The target was a DUF6514 family protein from Clostridium: MLVVESLKRNFYDENSQKEYFYRLTVKNYEDEDFYGIEIERHDFEKNNLVNIEREYMDYVETDRTKALELLEMVWENQVSPIHLIDILGAYSDNTIERYSLNKELFCV

The starting binder was an antibody Fv: VH: EVQLQESGPGLAKPSQTLSLTCSVTGSSVDSFKWNWIRKFPGNKLEYMGYIDHDGSTDYNPSLKSQISITRDTSKNHYYLQLNSVTTEDTATYYCARASLAYRNLEVWGTGTTVTVSS VL: DIVLTQSPASLPVSLGQRATISCRASKSLSDDGHNWLHWYQQKPGQPPKPLIYLASRLESGVPARFSGSGSGTDFTLNIHPVEEEDAATYYCQHSVSDPWTFGGGTKLEIK

The site comprised a target strand, Glu5 to Asn10, and a helix bearing Thr65, Leu68, Glu69, Glu72, Trp75 and Glu76, with Asp63 in the preceding loop. Initially, heavy-chain Phe32 and Leu100 rested on target Leu7, while heavy-chain Ala101 and Tyr102 lay along the helix. Numbering is sequential along each chain, not by antibody convention. All structures and binding outcomes were computed, not measured.

With heavy-chain Arg97→Ile and Leu100→Val, predicted binding suffered. In CDR-H3, Arg97 had only grazed target Trp75, while Leu100 lay against target Leu7. The variant could not be placed reliably, so the cost of losing a charge could not be separated from that of shortening a hydrophobic side chain.

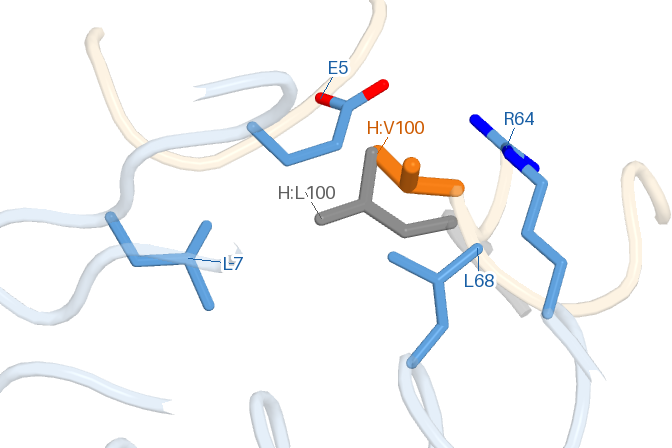
Heavy-chain Leu100→Val is overlaid on the earlier pose, with the old side chain gray, the new one orange, and target Glu5, Leu7, Arg64 and Leu68 blue. Only one of the repeated predictions is pictured each time, with dashes for its possible hydrogen bonds; a bond that most other predictions lack is treated as absent in the text.

For the heavy-chain Asp58→Asn variant, predicted affinity held about steady. Neither side chain at this CDR-H2 position made a consistent target contact, which probably explained the indifference. Light-chain His34 gained a hydrogen bond to target Asp63, but the starting design remained the baseline.

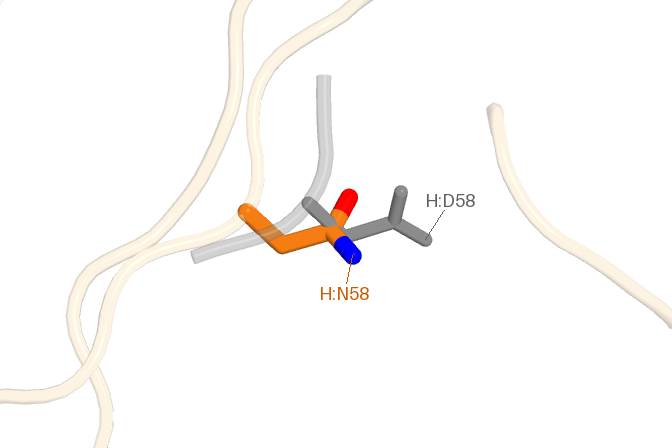
Heavy-chain Asp58→Asn is shown with no target residue near enough to draw.

The outcome of heavy-chain Phe32→Lys with light-chain His34→Tyr was a large improvement in predicted binding, and this became the baseline. In CDR-H1, Lys32 gave up the phenylalanine's contact with target Leu7 but kept Trp75 and formed a salt bridge with Glu72. Lysine suits such a spot, offering methylenes to an indole and a charged tip to a carboxylate. In CDR-L1, Tyr34 retained the contact with target Thr65 and hydrogen-bonded to Asp63. The backbones of heavy-chain Leu100 and Ala101 also gained hydrogen bonds to target Glu72. This variant alone could not apportion the credit.

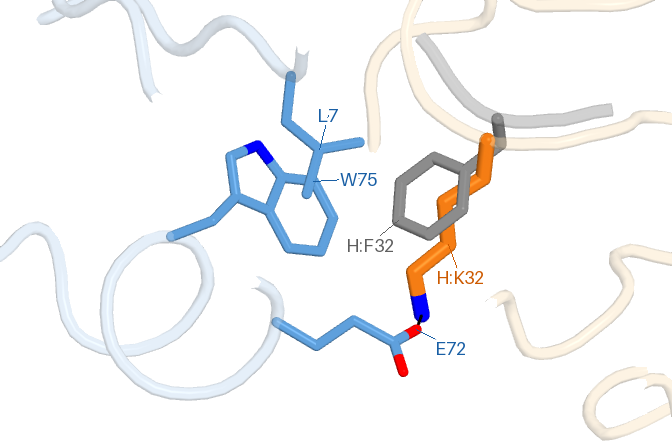
Heavy-chain Phe32→Lys is shown with target Leu7, Glu72 and Trp75.

The heavy-chain Ser31→Gly variant was a keeper, predicted to bind better, and became the baseline. Ser31 had touched target Leu7 and Trp75 and hydrogen-bonded to the Lys8 backbone, whereas glycine hardly reached the target. Its neighbours gained instead: heavy-chain Ser27 hydrogen-bonded to target Glu76, and heavy-chain Ser28 settled against target Arg9 and Trp75. Glycine probably let CDR-H1 reseat, outweighing both its own lost contacts and a lost salt bridge between light-chain Arg57 and target Glu69.

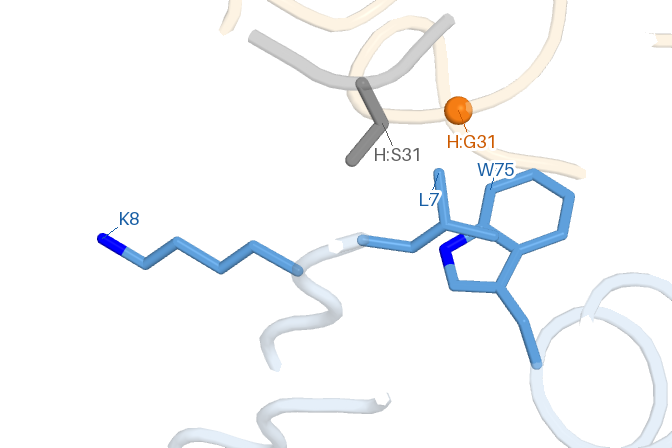
Heavy-chain Ser31→Gly is shown with target Leu7, Lys8 and Trp75.

The heavy-chain Lys32→Phe change hurt predicted binding badly. Phenylalanine recovered target Leu7 and kept Trp75, but forfeited the Glu72 salt bridge, and heavy-chain Ser27 and Ser28 lost their contacts. This reversion isolated position 32, showing that the lysine mattered in its own right.

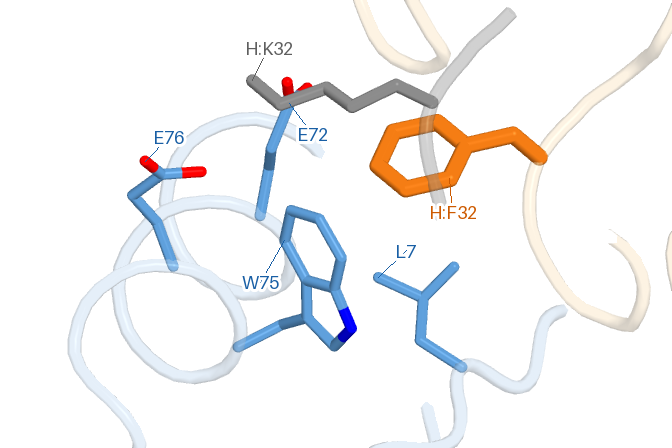
Heavy-chain Lys32→Phe is shown with target Leu7, Glu72, Trp75 and Glu76.

With heavy-chain Ser28→Ile and Asp30→Gln, modelled binding suffered severely. Ser28 had nestled against target Arg9 and Trp75, while Asp30 only skimmed the surface. No dependable complex emerged, so crowding by the branched isoleucine remained a conjecture.

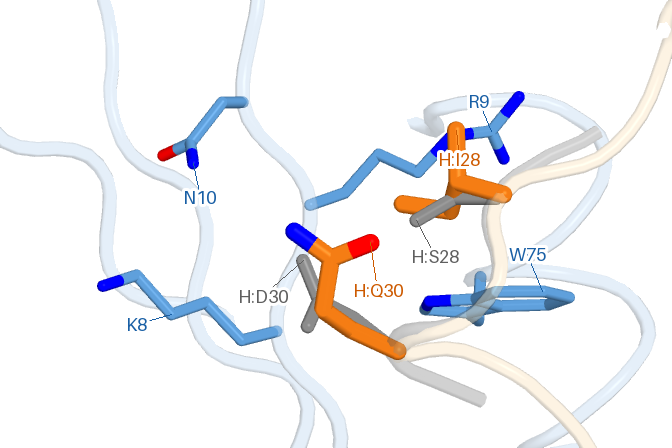
Heavy-chain Ser28→Ile and Asp30→Gln are overlaid on the earlier pose beside target Lys8, Arg9, Asn10 and Trp75.

For the heavy-chain Ser28→Tyr and Ala101→His variant, predicted affinity declined steeply. Both substitutions put rings where small residues had met the target: Ala101 had fitted against target Leu68 and Glu69, its backbone bonded to Glu72. Either ring may have been too bulky, but the pose was too uncertain to tell.

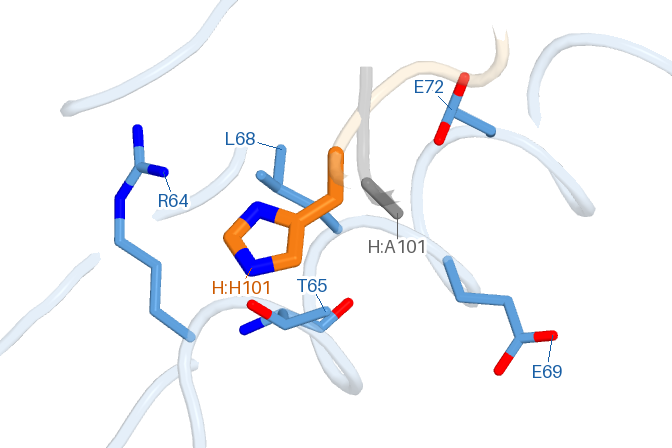
Heavy-chain Ala101→His is overlaid on the earlier pose beside target Thr65, Leu68, Glu69 and Glu72.

The outcome of heavy-chain His53→Gly with light-chain Tyr34→Arg was a loss in predicted binding. In CDR-H2, His53 had hydrogen-bonded to target Glu5 and leaned on Leu7, and glycine did neither. Arg34 formed a salt bridge with target Asp63 and a hydrogen bond to Thr65, which made the missing histidine the likelier cause. Heavy-chain Ser28 also slipped off target Trp75.

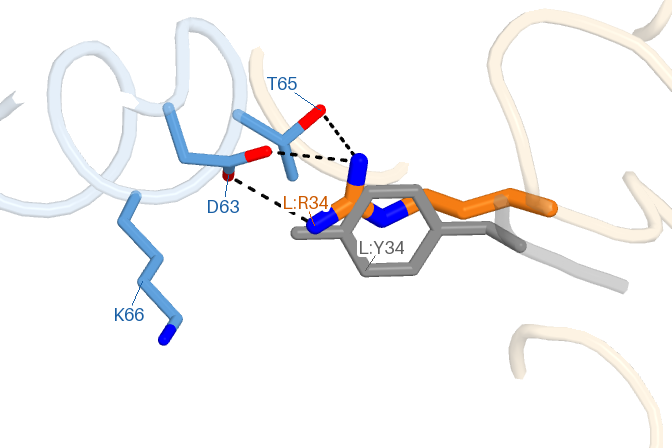
Light-chain Tyr34→Arg is shown with target Asp63, Thr65 and Lys66.

The heavy-chain Gly31→Ser and Ser99→Gly variant was dropped, predicted to bind far worse. Ser31 regained its hydrogen bond to the target Lys8 backbone, but heavy-chain Ser27 and Ser28 disengaged. Position 99 in CDR-H3 only brushed target Glu72 either way. The reseating of CDR-H1 seemed undone, although a looser CDR-H3 may have contributed.

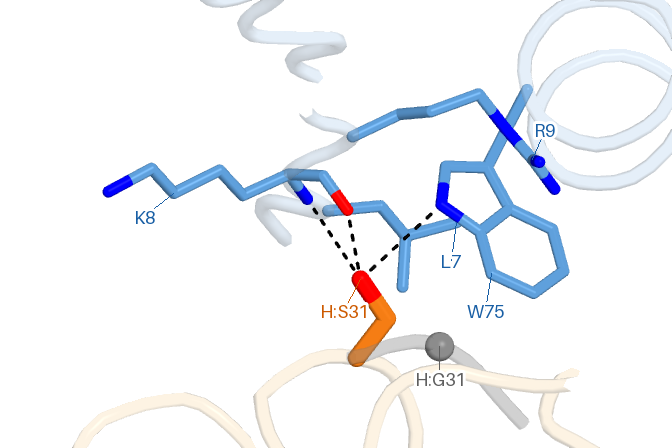
Heavy-chain Gly31→Ser is shown with target Leu7, Lys8, Arg9 and Trp75.

The combined heavy-chain Arg97→Tyr and Leu100→Phe change hurt computed binding greatly. In this baseline, Arg97 formed a salt bridge with target Glu76, and Leu100 contacted target Leu7 and Glu72. Tyrosine lacked the charge and phenylalanine may have fitted poorly, but there was no trustworthy pose in which to check either idea.

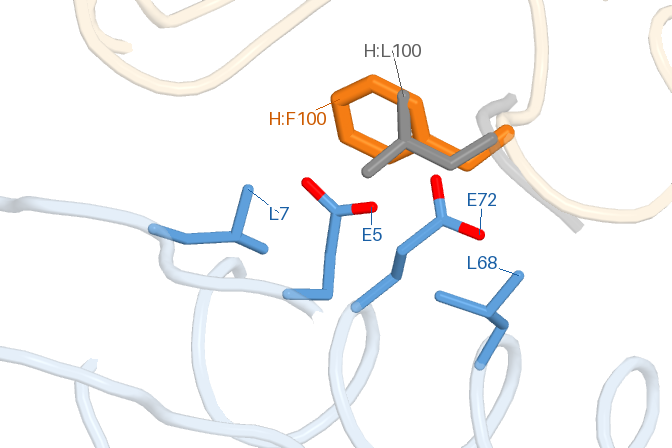
Heavy-chain Leu100→Phe is overlaid on the earlier pose beside target Glu5, Leu7, Leu68 and Glu72.

With heavy-chain Ser27→Arg and Arg97→Gly, predicted binding suffered heavily. Both original residues had engaged target Glu76, by hydrogen bond and salt bridge respectively. The variant found no convincing placement, suggesting that an arginine in CDR-H1 could not simply replace that arrangement.

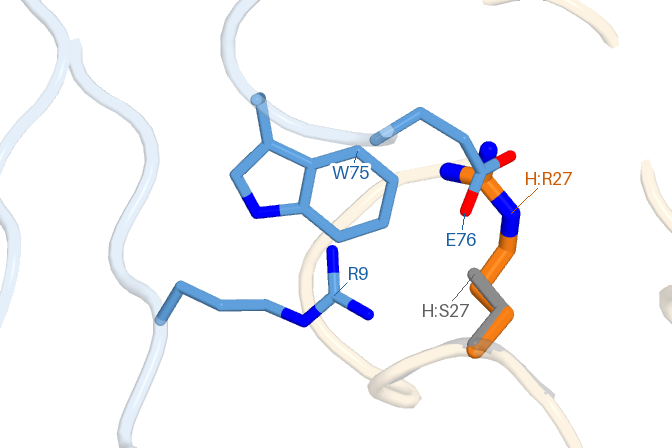
Heavy-chain Ser27→Arg is overlaid on the earlier pose beside target Arg9, Trp75 and Glu76.

For the variant with heavy-chain His53→Tyr and light-chain Tyr34→Asn, expected affinity declined sharply. Tyr53 touched target Ser6 in place of Glu5 and Leu7, while Asn34 hydrogen-bonded to target Thr65 but no longer reached Asp63. Each substitution thus released a target carboxylate, and either could have contributed.

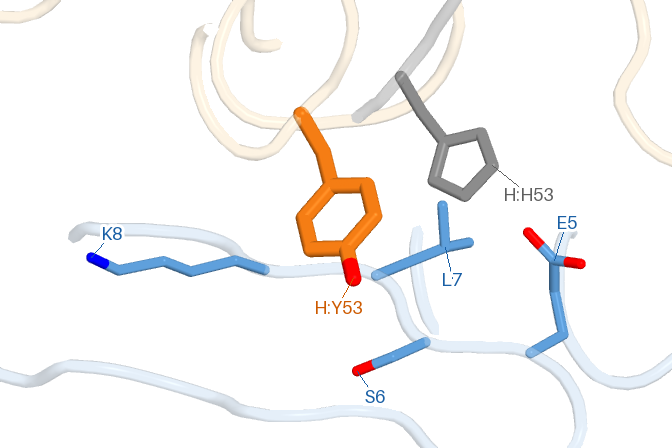
Heavy-chain His53→Tyr is shown with target Glu5, Ser6, Leu7 and Lys8.

The outcome of heavy-chain Ser28→Glu was a loss in modelled engagement. Glutamate stayed against target Arg9 and added a hydrogen bond to the Asn10 backbone, but left Trp75, and heavy-chain Ser27 let go of target Glu76. With heavy-chain His53 also gaining a bond to the target Ser6 backbone, the binder seemed to have traded helix contacts for less useful strand contacts.

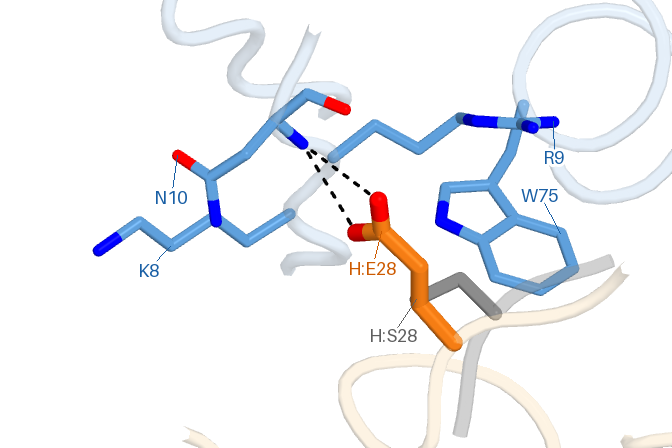
Heavy-chain Ser28→Glu is shown with target Lys8, Arg9, Asn10 and Trp75.

The variant with heavy-chain Ser99→Thr and light-chain Tyr34→Lys was a keeper, predicted to bind better, and became the baseline. Lys34 replaced the hydrogen bond to target Asp63 with a salt bridge and stayed against Thr65, where light-chain framework Trp36 now joined it. Thr99, like serine, scarcely met target Glu72. The charge pair offered the more visible explanation, though threonine might have helped shape CDR-H3.

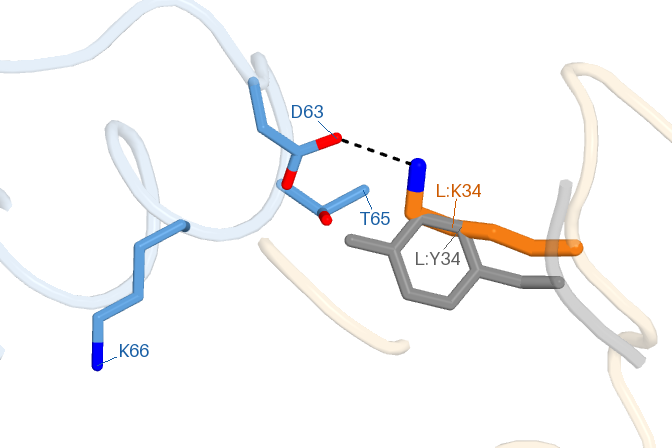
Light-chain Tyr34→Lys is shown with target Asp63, Thr65 and Lys66.

The combined heavy-chain Lys32→Arg and light-chain Lys34→Tyr change hurt predicted binding severely. Arg32 kept the salt bridge to target Glu72 and the contact with Trp75 but no longer packed along Glu72, and heavy-chain Ser27 and Ser28 lost their hold. Tyr34 returned to hydrogen bonding with target Asp63. Since tyrosine had served well earlier, a poor fit of the broader guanidinium was plausible, though not isolated.

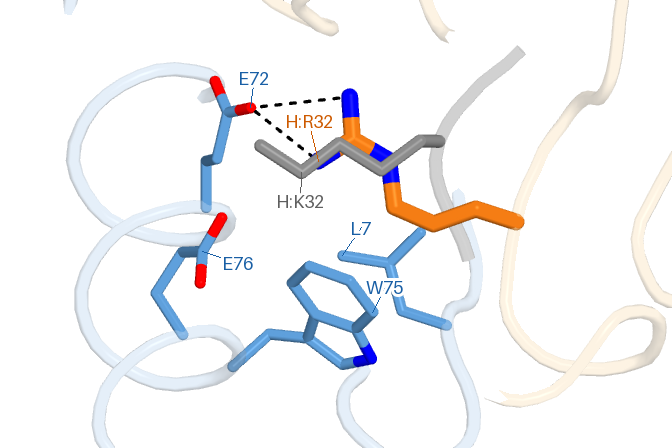
Heavy-chain Lys32→Arg is shown with target Leu7, Glu72, Trp75 and Glu76, the old binder overlaid on the new pose.

With heavy-chain Gly31→Phe and Thr99→Val, computed binding suffered greatly. Neither original residue had made more than glancing contact, and the variant had no reliable pose, so contacts did not explain the loss. A ring at position 31 may have blocked the loop shape that glycine allowed.

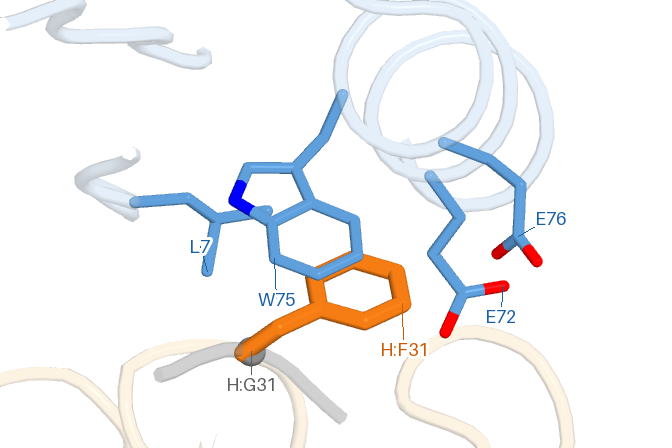
Heavy-chain Gly31→Phe is shown with target Leu7, Glu72, Trp75 and Glu76.

For the heavy-chain Gly26→Arg and Gly31→Glu variant, predicted affinity declined steeply. Gly26 had just grazed target Glu76, and Gly31 target Leu7 and Trp75. No credible complex was obtained, perhaps because CDR-H1 depended on the small size or backbone freedom of one or both glycines.

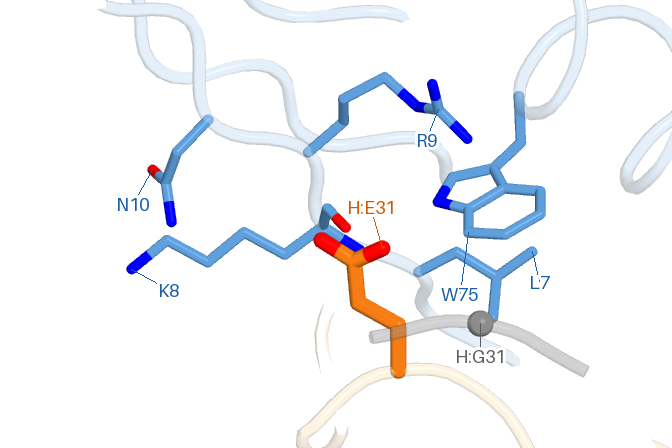
Heavy-chain Gly31→Glu is shown with target Leu7, Lys8, Arg9, Asn10 and Trp75.

The best design, predicted to bind far better than the start and with a confidently modelled interface, carried heavy-chain Ser31→Gly, Phe32→Lys and Ser99→Thr and light-chain His34→Lys: VH: EVQLQESGPGLAKPSQTLSLTCSVTGSSVDGKKWNWIRKFPGNKLEYMGYIDHDGSTDYNPSLKSQISITRDTSKNHYYLQLNSVTTEDTATYYCARATLAYRNLEVWGTGTTVTVSS VL: DIVLTQSPASLPVSLGQRATISCRASKSLSDDGKNWLHWYQQKPGQPPKPLIYLASRLESGVPARFSGSGSGTDFTLNIHPVEEEDAATYYCQHSVSDPWTFGGGTKLEIK

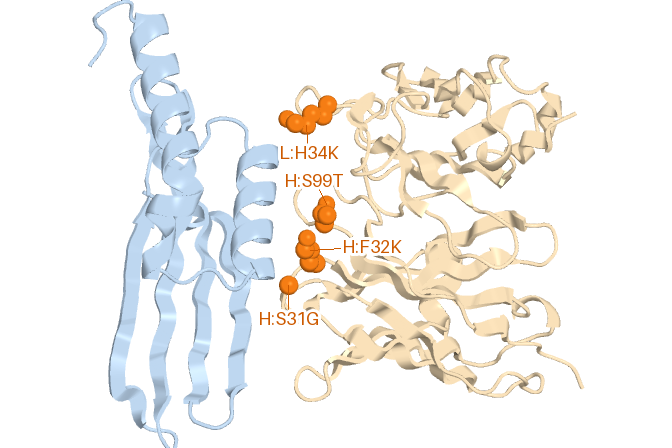
The whole final complex is shown with the target pale blue, the binder pale orange, and side chains that differ from the start as orange spheres.

The predictions favored a binder that met the target's acids with well-fitted basic side chains: heavy-chain Lys32 for Glu72, heavy-chain Arg97 for Glu76, and light-chain Lys34 for Asp63. They also favored a compact CDR-H1, with heavy-chain Gly31 apparently letting Ser27 and Ser28 reach target Glu76, Arg9 and Trp75. Heavy-chain His53 and Tyr102 supplied hydrogen bonds to target Glu5 and Glu69, while the aliphatic heavy-chain Leu100 and Ala101 covered target Leu7 and Leu68 and offered their backbones to Glu72.

The clearest things to avoid were phenylalanine at heavy-chain 32, serine at 31 and glutamate at 28, each compared singly. Paired substitutions argued more tentatively against bulk at heavy-chain 28, 31 or 101, arginine at 32, and replacing heavy-chain His53, Arg97 or Leu100. An extra hydrogen bond to the target's strand did not improve predicted binding when it came at the expense of CDR-H1's grip on the helix.